Our target today is the DUF1902 domain-containing protein from Streptomyces.

Here is the target sequence: MATTTYWTWIVECDEPGTGRRIASEGEVLAPLDATEQEIRQRLFPDLTAELQRRYGAGFQVEDLAPSCRFDRK
And here is the nanobody we start from, numbered straight along the chain: QVQLVESGGGLVQAGGSLRLSCTASGRTFSIFQMAWFRQAPGKEREFLATVYWSSGYTYYMDSVKGRFTISRDKGKNTVYLQMDSLKPEDTAVYYCTAIDRSEPNGRYWGQGTQVTVSS

This is the structural model for those sequences.
């Protein structure tokens, strides 16, 4: 089995109210055998909190139908 | 900037238990995720368990599943590792790590705490 546990991610969505395209990217620790769906479910609540801090309390990533890409490092 | 301080390591007999703690401090920044790793002498650092900070979801590597429990107290910025049924093979320096939400992401490591399990 591979020993890496870091995943890189990029999430793109439209800002509510303006429609402006925004992107956020970062890293997350997940098992090598995690599925992208599992990572999404765990990532999105924390990402929502960050984007609410940046763009306003009504921001909810799941409601914006985001596009996502996940890569193992 | 975040500093991580582990505590709770020590010497314990096989079959015993220890609880490790790791407290984050420093400038106010949202922790995204915390995790525990360990490194035995002559070996690569091994991922053990993680907790996702907002959701509380946890994941464990098979080597520790059922024996170790990760948990967190968001109010204290602290993550714990409860280690039960300890084996001599668990002897290692245990490291706490955190990933924050900054861009670029901050990745932070504690200094480590020694756990020694005797036969």
């Amino acid at each position: 089995m591979a020993t890496t546990t870091y995943w890189t991610w990029i999430v793109e969505c439209d800002e509510p109210g303006t429609g402006r395209r925004i992107a956020s990217e970062g890293e997350v620790l997940a098992p090598l055998d995690a599925t992208e769906q599992e990572i999404r479910q765990r990532l999105f609540p924390d990402l929502t909190a960050e984007l609410q801090r940046r763009y306003g309390a009504g921001f909810q990533v799941e409601d914006l139908a985001p596009s996502c890409r996940f890569d193992r490092k | 900037q975040v500093q991580l301080v582990e505590s709770g390591g020590g010497l314990v007999q096989a079959g015993g238990s220890l609880r490790l703690s790791c407290t984050a401090s420093g400038r106010t920044f949202s922790i995204f995720q915390m995790a525990w790793f360990r490194q035995a002498p002559g070996k690569e650092r091994e991922f053990l368990a993680t907790v996702y900070w907002s959701s509380g979801y946890t994941y464990y590597m098979d080597s520790v599943k059922g024996r170790f429990t990760i948990s967190r107290d968001k109010g204290k910025n602290t993550v714990y590792l409860q280690m039960d049924s300890l084996k001599p093979e668990d002897t290692a320096v245990y490291y706490c790590t955190a990933i924050d939400r900054s861009e670029p992401n901050g990745r932070y490591w504690g200094q480590g705490t020694q756990v020694t399990v005797s036969s």

Nobody has measured any of this at the bench: the structures and the binding outcomes you'll hear about are all computed.

Round one is Q33V. Q33 sits in CDR1 of the binder, where its side chain hydrogen-bonds to the backbone of the target's L29 and also rests against that residue. Valine is smaller and has no polar group to offer. Owing to Q33V, the complex is predicted to weaken, so the starting design remains the current lead. The model finds no placement for V33 that we can trust, so there are no new contacts to read. The likely reason is the missing hydrogen bond, which valine's side chain cannot make.

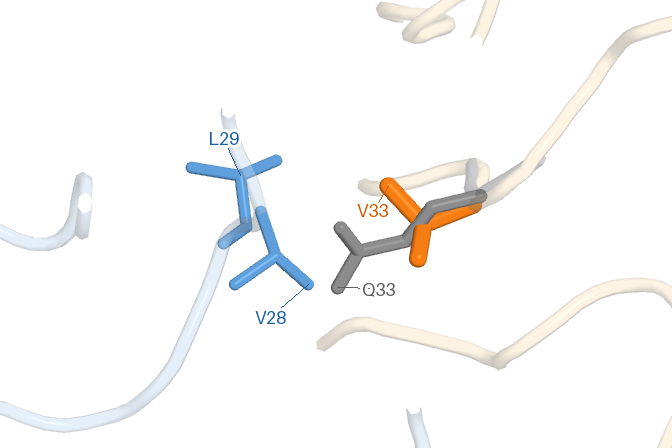
Close-up of Q33V laid onto the earlier design's pose, with the old side chain in gray, the new one in orange, and the target's V28 and L29 in blue. Here and below, any dashes link polar atoms that lie close in one sampled model; some don't hold up in repeat predictions, and the text doesn't count them.

Round two stays in CDR1 with A35K. A35 is a small residue that only just reaches the target's L29. The mutation puts a long, positively charged side chain in its place. What A35K does to binding, according to the prediction, is weaken it, and the starting design still leads. Again the model gives no dependable position for the new residue. My inference is that lysine's length and charge are hard to accommodate where a small, nonpolar alanine used to sit.

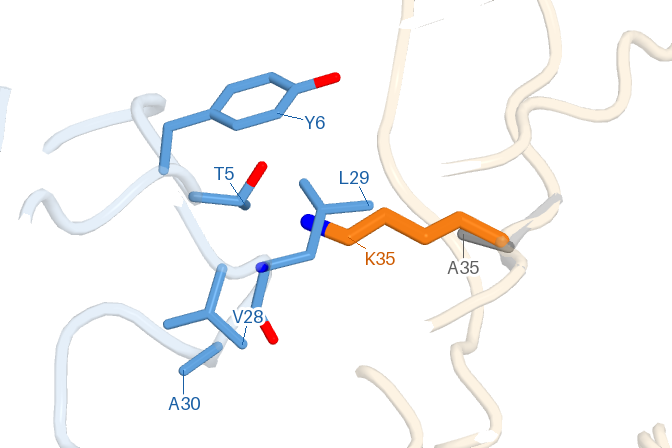
Close-up of A35K laid onto the earlier design's pose, with the target's T5, Y6, V28, L29 and A30 drawn.

Round three moves to CDR3, with R101W. In the lead, R101 forms salt bridges with two acidic target residues, D46 and E50, and lies against E50. The mutation gives up that positive charge for a large aromatic ring. Introducing R101W into the binder is predicted to increase its affinity for the target, and this design becomes the current lead. W101 now packs against the target's W9, L43, D46, L47 and E50. Its side chain hydrogen-bonds to the backbone of E27, and its own backbone hydrogen-bonds to the target's R54. Nearby, the binder's E103 loses its hydrogen bond to S24 and its salt bridge with R54. A plausible reading is that the broad aromatic surface is worth more here than the charge pairs.

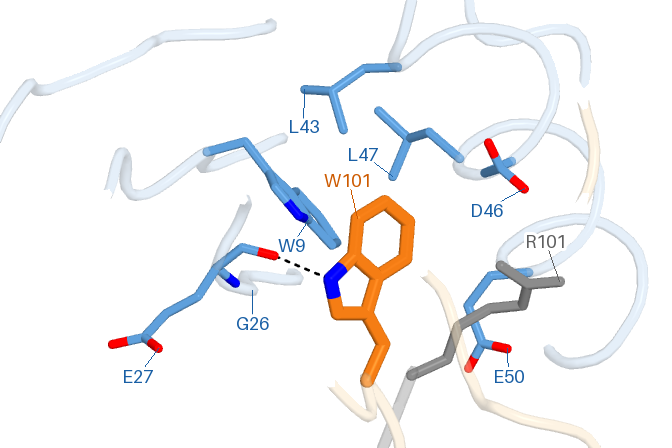
Close-up of R101W, with the target's W9, G26, E27, L43, D46, L47 and E50 drawn.

Round four is R107L, also in CDR3. The binder's R107 packs on the target's Y6 and makes a salt bridge with E27, although it also sits near K73, which carries the same positive charge. Leucine is nonpolar, so it removes both the attraction and the repulsion. As a result of R107L, predicted affinity toward the target is lost, and the R101W design keeps the lead. L107 makes only faint contact with E27 and L29. The binder's Y59 picks up packing on R42, but M61 lets go of T3 and I99 lets go of Y6. The simplest inference is that the salt bridge with E27 matters more than relief from K73.

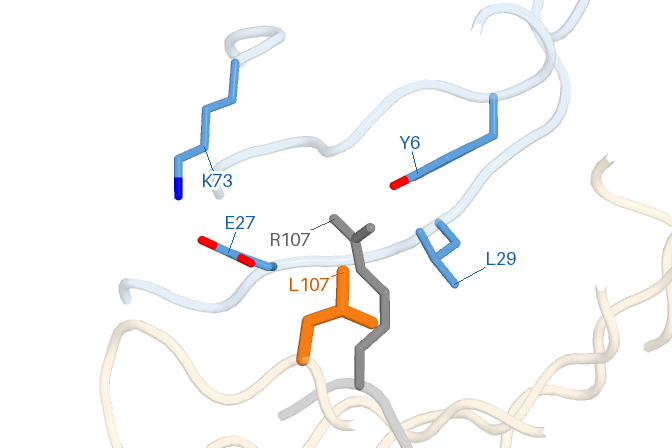
Close-up of R107L, with the target's Y6, E27, L29 and K73 drawn.

Round five returns to CDR1 for F32Q. F32 packs against the target's V28, L43 and D46, so this mutation swaps an aromatic side chain for a polar one. Predicted affinity for the target after F32Q: improved. It is carried forward, and the current lead now holds both R101W and F32Q. The contacts themselves look thinner, though. Q32 only grazes D46 and E50, and the binder's Y52 loses its hydrogen bond to the backbone of L29, while S54 gains one to D46. A polar side chain may be more comfortable beside those two acidic residues, but the contacts don't really account for the gain.

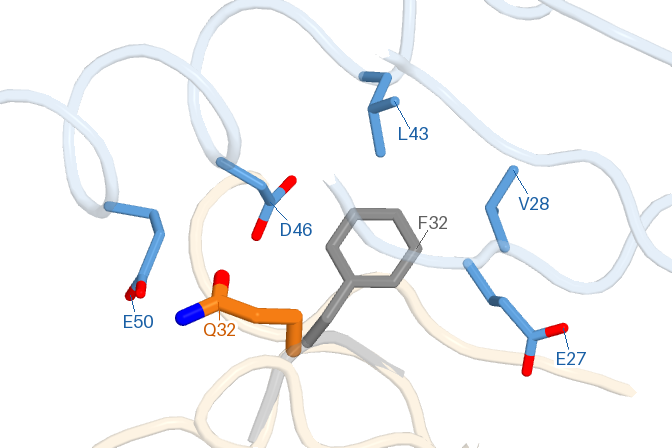
Close-up of F32Q, with the target's E27, V28, L43, D46 and E50 drawn.

Round six tries R107N on this new lead. R107 still packs on the target's Y6, still pairs with E27 and still has K73 close by. Asparagine is shorter and uncharged, but it can hydrogen-bond. Owing to R107N, the complex weakens in the prediction, and the lead is unchanged. N107 does hydrogen-bond to Y6 and pack on it. Y52 recovers its hydrogen bond to the backbone of L29, while E44 loses one to the backbone of M1 and I99 loses its packing on E27. A neutral side chain cannot replace the salt bridge, which is probably what costs us.

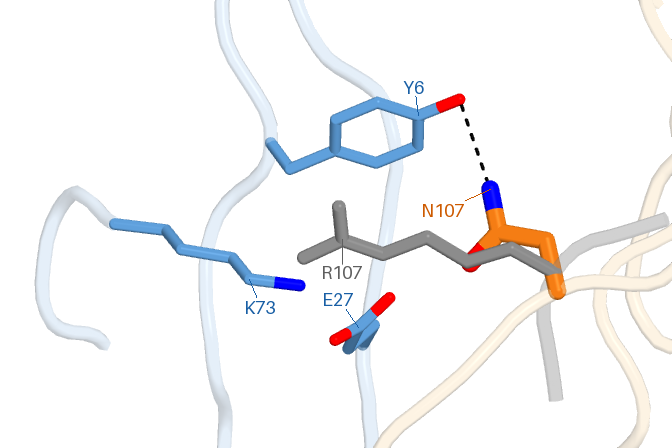
Close-up of R107N, with the target's Y6, E27 and K73 drawn.

Round seven is I99V, a trim of one carbon in CDR3. I99 packs on four target residues: Y6, E27, V28 and L29. What I99V does to predicted binding is leave it about as it is, so the lead stays put. V99 keeps its packing on E27 alone, and E44 again loses its hydrogen bond to the backbone of M1. Valine is still a compact, nonpolar side chain, which may be why the shorter contact list costs so little.

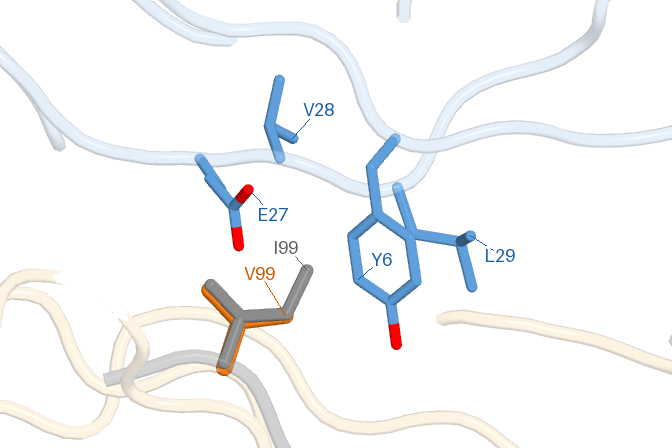
Close-up of I99V, with the target's Y6, E27, V28 and L29 drawn.

Round eight is S30G, in CDR1. The binder's S30 hydrogen-bonds to the target's R53, and glycine has no side chain with which to do that. Introducing S30G into the binder leaves its predicted affinity for the target about the same, and the lead is not replaced. G30 has no lasting contact with the target, and the E44 hydrogen bond to M1 goes as well. The inference is that the S30 hydrogen bond contributes little to this interface.

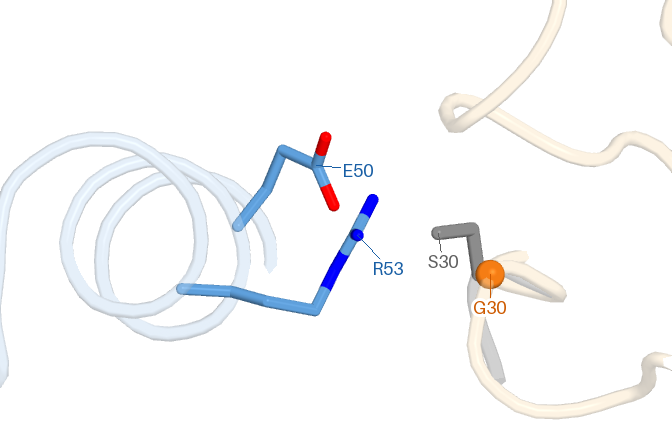
Close-up of S30G, with the target's E50 and R53 drawn.

Round nine revisits position 101 with W101K. In the current lead, W101 packs on the target's W9, G26, E27, L43, D46, L47 and E50. It also has its side-chain hydrogen bond to the backbone of E27 and its backbone hydrogen bond to R54. Lysine brings back a positive charge near the acidic residues. As a result of W101K, predicted affinity is lost, and the tryptophan stays. K101 makes a salt bridge with D46. Q32 gains a hydrogen bond to the backbone of E27, and Y52 gains one to the backbone of L29. Even so, one charge pair seems a poor trade for all that aromatic packing, which fits what we saw with arginine here.

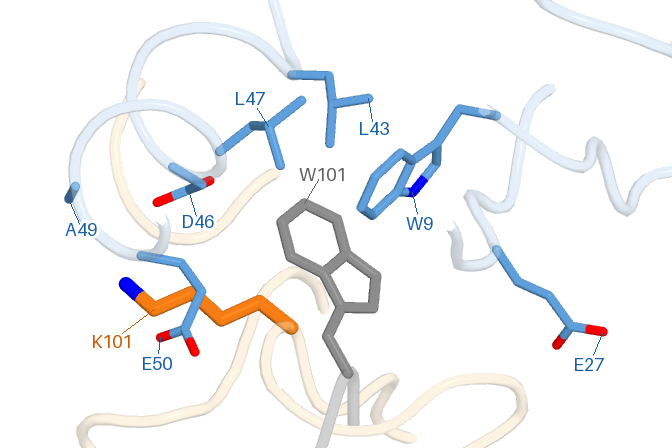
Close-up of W101K, with the target's W9, E27, L43, D46, L47, A49 and E50 drawn.

Round ten goes to CDR2 with S55Q. S55 is a small polar residue resting on the target's P45, and glutamine is polar too, but longer. Predicted affinity for the target after S55Q: reduced. The lead holds. Q55 still touches P45, yet the whole binding pose shifts. F47 gains packing on P31, and Y52 gains its hydrogen bond to the backbone of L29. Against that, Y52 loses its packing on R42, S54 loses its backbone hydrogen bond to D46, and E44 loses its bond to M1. Perhaps the longer side chain is simply too big for this spot.

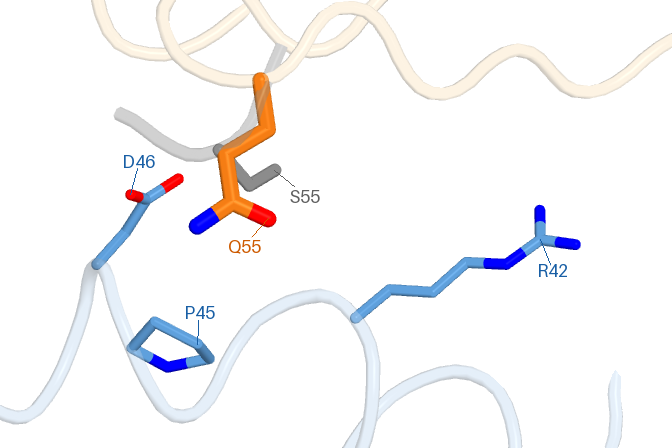
Close-up of S55Q, with the target's R42, P45 and D46 drawn.

Round eleven is I99Y. This is the same isoleucine, packed on the target's Y6, E27, V28 and L29, but now the replacement is a bulky aromatic with a hydroxyl group. Owing to I99Y, the complex is predicted to weaken badly, and the lead stays as it was. The model no longer offers a reliable placement for residue 99. Since valine was tolerated here, size is the likeliest problem.

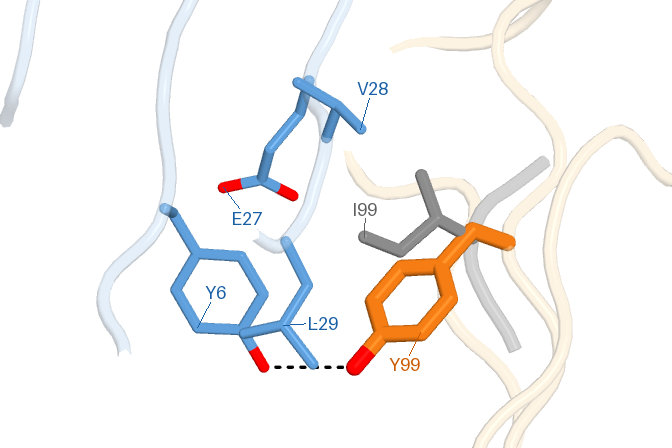
Close-up of I99Y, with the target's Y6, E27, V28 and L29 drawn.

Round twelve is S54V, in CDR2. The binder's S54 deals entirely with the target's D46: it packs on it and hydrogen-bonds to it through both its side chain and its backbone. Valine gives up the side-chain hydrogen bond. What S54V does to binding, by the model's account, is strengthen it, so V54 joins W101 and Q32 in the current lead. The backbone hydrogen bond to D46 survives, and V54 packs on P45, D46 and A49. A nonpolar side chain probably suits the proline and alanine better than serine did.

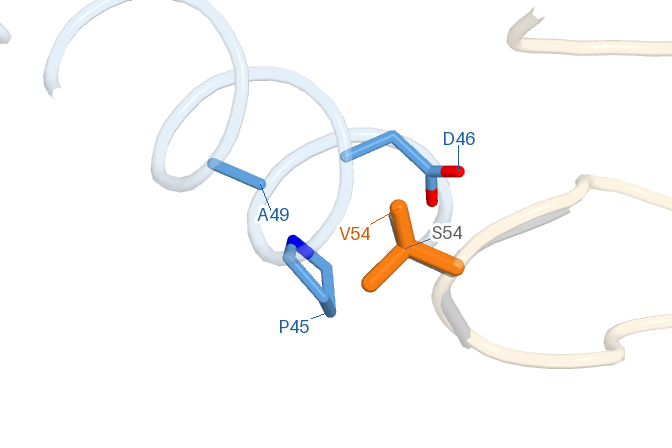
Close-up of S54V, with the target's P45, D46 and A49 drawn.

Round thirteen repeats R107L on this updated lead. R107 has the same partners as before: packing on the target's Y6, a salt bridge with E27, and K73 nearby. Introducing R107L into the binder decreases its predicted affinity for the target, as it did in the earlier background, and the lead stands. L107 has only a slight touch on Y6. Once more, losing the charge pair with E27 is the natural suspect.

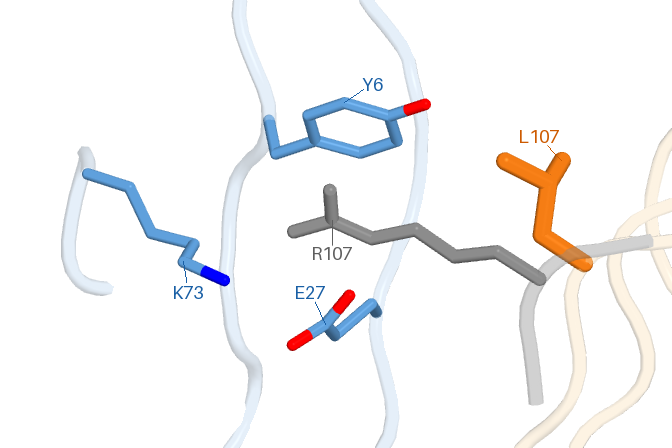
Close-up of R107L in the updated lead, with the target's Y6, E27 and K73 drawn.

Round fourteen is Y57G, in CDR2. Y57 packs on the target's R42 and hydrogen-bonds to it, and glycine removes the whole side chain. As a result of Y57G, affinity toward the target is lost in the prediction, and Y57 stays in the lead. G57 holds no steady contact. Y52 gains a hydrogen bond to the backbone of L29, but V54 loses its packing on A49. The likely cost is the lost side-chain contact with R42.

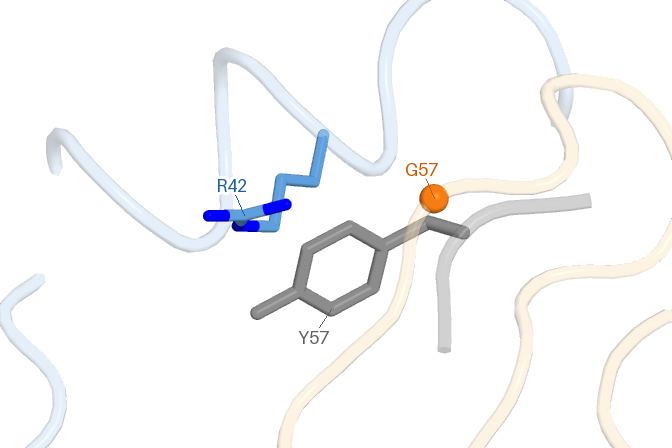
Close-up of Y57G, with the target's R42 drawn.

Round fifteen repeats R107N on the current lead, where R107 still has its packing on the target's Y6 and its salt bridge with E27, close to K73. Predicted affinity for the target after R107N: reduced, and by a wide margin. The lead survives. N107 does hydrogen-bond to E27, while V54 loses its packing on A49. So even a polar contact with the same glutamate falls short, presumably because asparagine carries no charge.

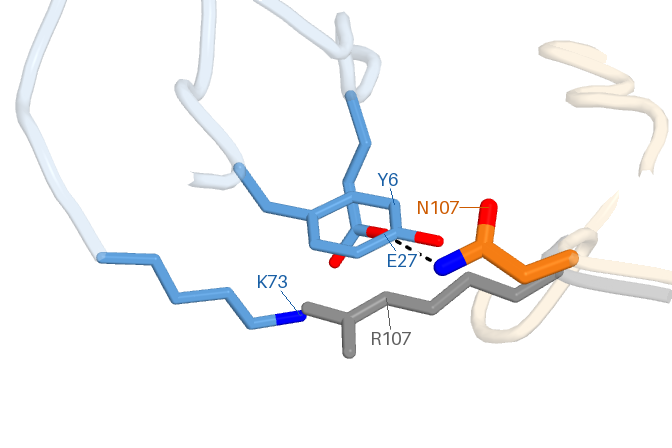
Close-up of R107N in the updated lead, with the target's Y6, E27 and K73 drawn.

Round sixteen is Y57N. Y57 again starts out packed on the target's R42 and hydrogen-bonded to it. Asparagine is smaller than tyrosine, but unlike glycine it keeps a polar side chain. Owing to Y57N, the complex is predicted to strengthen, and the mutation is carried forward. N57 packs on R42, and its side chain hydrogen-bonds to that residue's backbone. F47 moves from T4 to pack on T5, A30 and P31, while E44 loses its bond to M1 and V54 its packing on A49. A small polar group appears to be enough to hold R42, though the shift at F47 may contribute too.

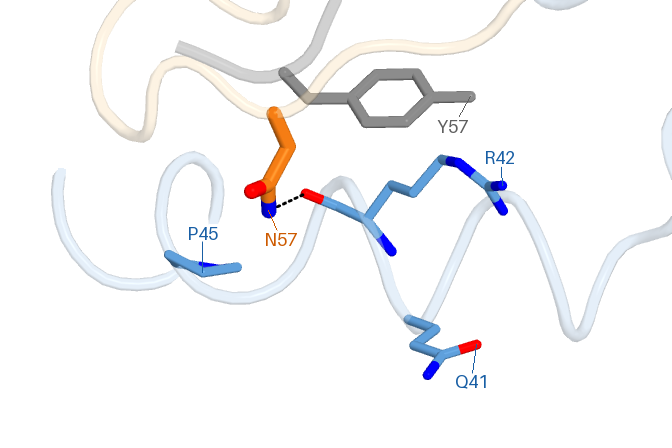
Close-up of Y57N, with the target's Q41, R42 and P45 drawn.

That makes this lead the overall best: the starting nanobody plus F32Q/S54V/Y57N/R101W, with a large predicted gain over the start and a confidently modelled interface.

Here is its sequence: QVQLVESGGGLVQAGGSLRLSCTASGRTFSIQQMAWFRQAPGKEREFLATVYWVSGNTYYMDSVKGRFTISRDKGKNTVYLQMDSLKPEDTAVYYCTAIDWSEPNGRYWGQGTQVTVSS

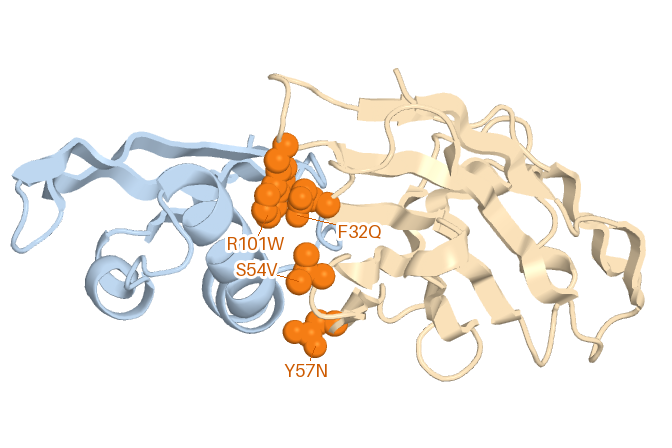
The whole final complex, with the target in pale blue, the binder in pale orange, and the side chains that differ from the start shown as orange spheres.

So what does this target want from a binder? The predictions favor a broad aromatic at binder position 101, set among the target's W9, L43, D46 and E50; arginine and lysine both do worse there. They favor a positive charge at 107 to pair with E27, since leucine and asparagine each fail in two backgrounds. At 99 they favor a compact nonpolar side chain, isoleucine or valine, and strongly disfavor tyrosine. At 33, keep the glutamine that bonds to the backbone of L29.

In CDR2, the predictions favor valine over serine at 54, a small serine over glutamine at 55, and at 57 a side chain that can hold R42, with asparagine ahead of tyrosine and glycine behind both. At 32, glutamine beats phenylalanine, for reasons the contacts leave open. Position 30 seems free to vary, at least to glycine. Y52 and Y59 also make many contacts in the final model, but neither was mutated, so their importance is untested. What to avoid, then, is a long charged residue at 35, extra bulk at 55 or 99, and anything that takes the positive charge away from 107.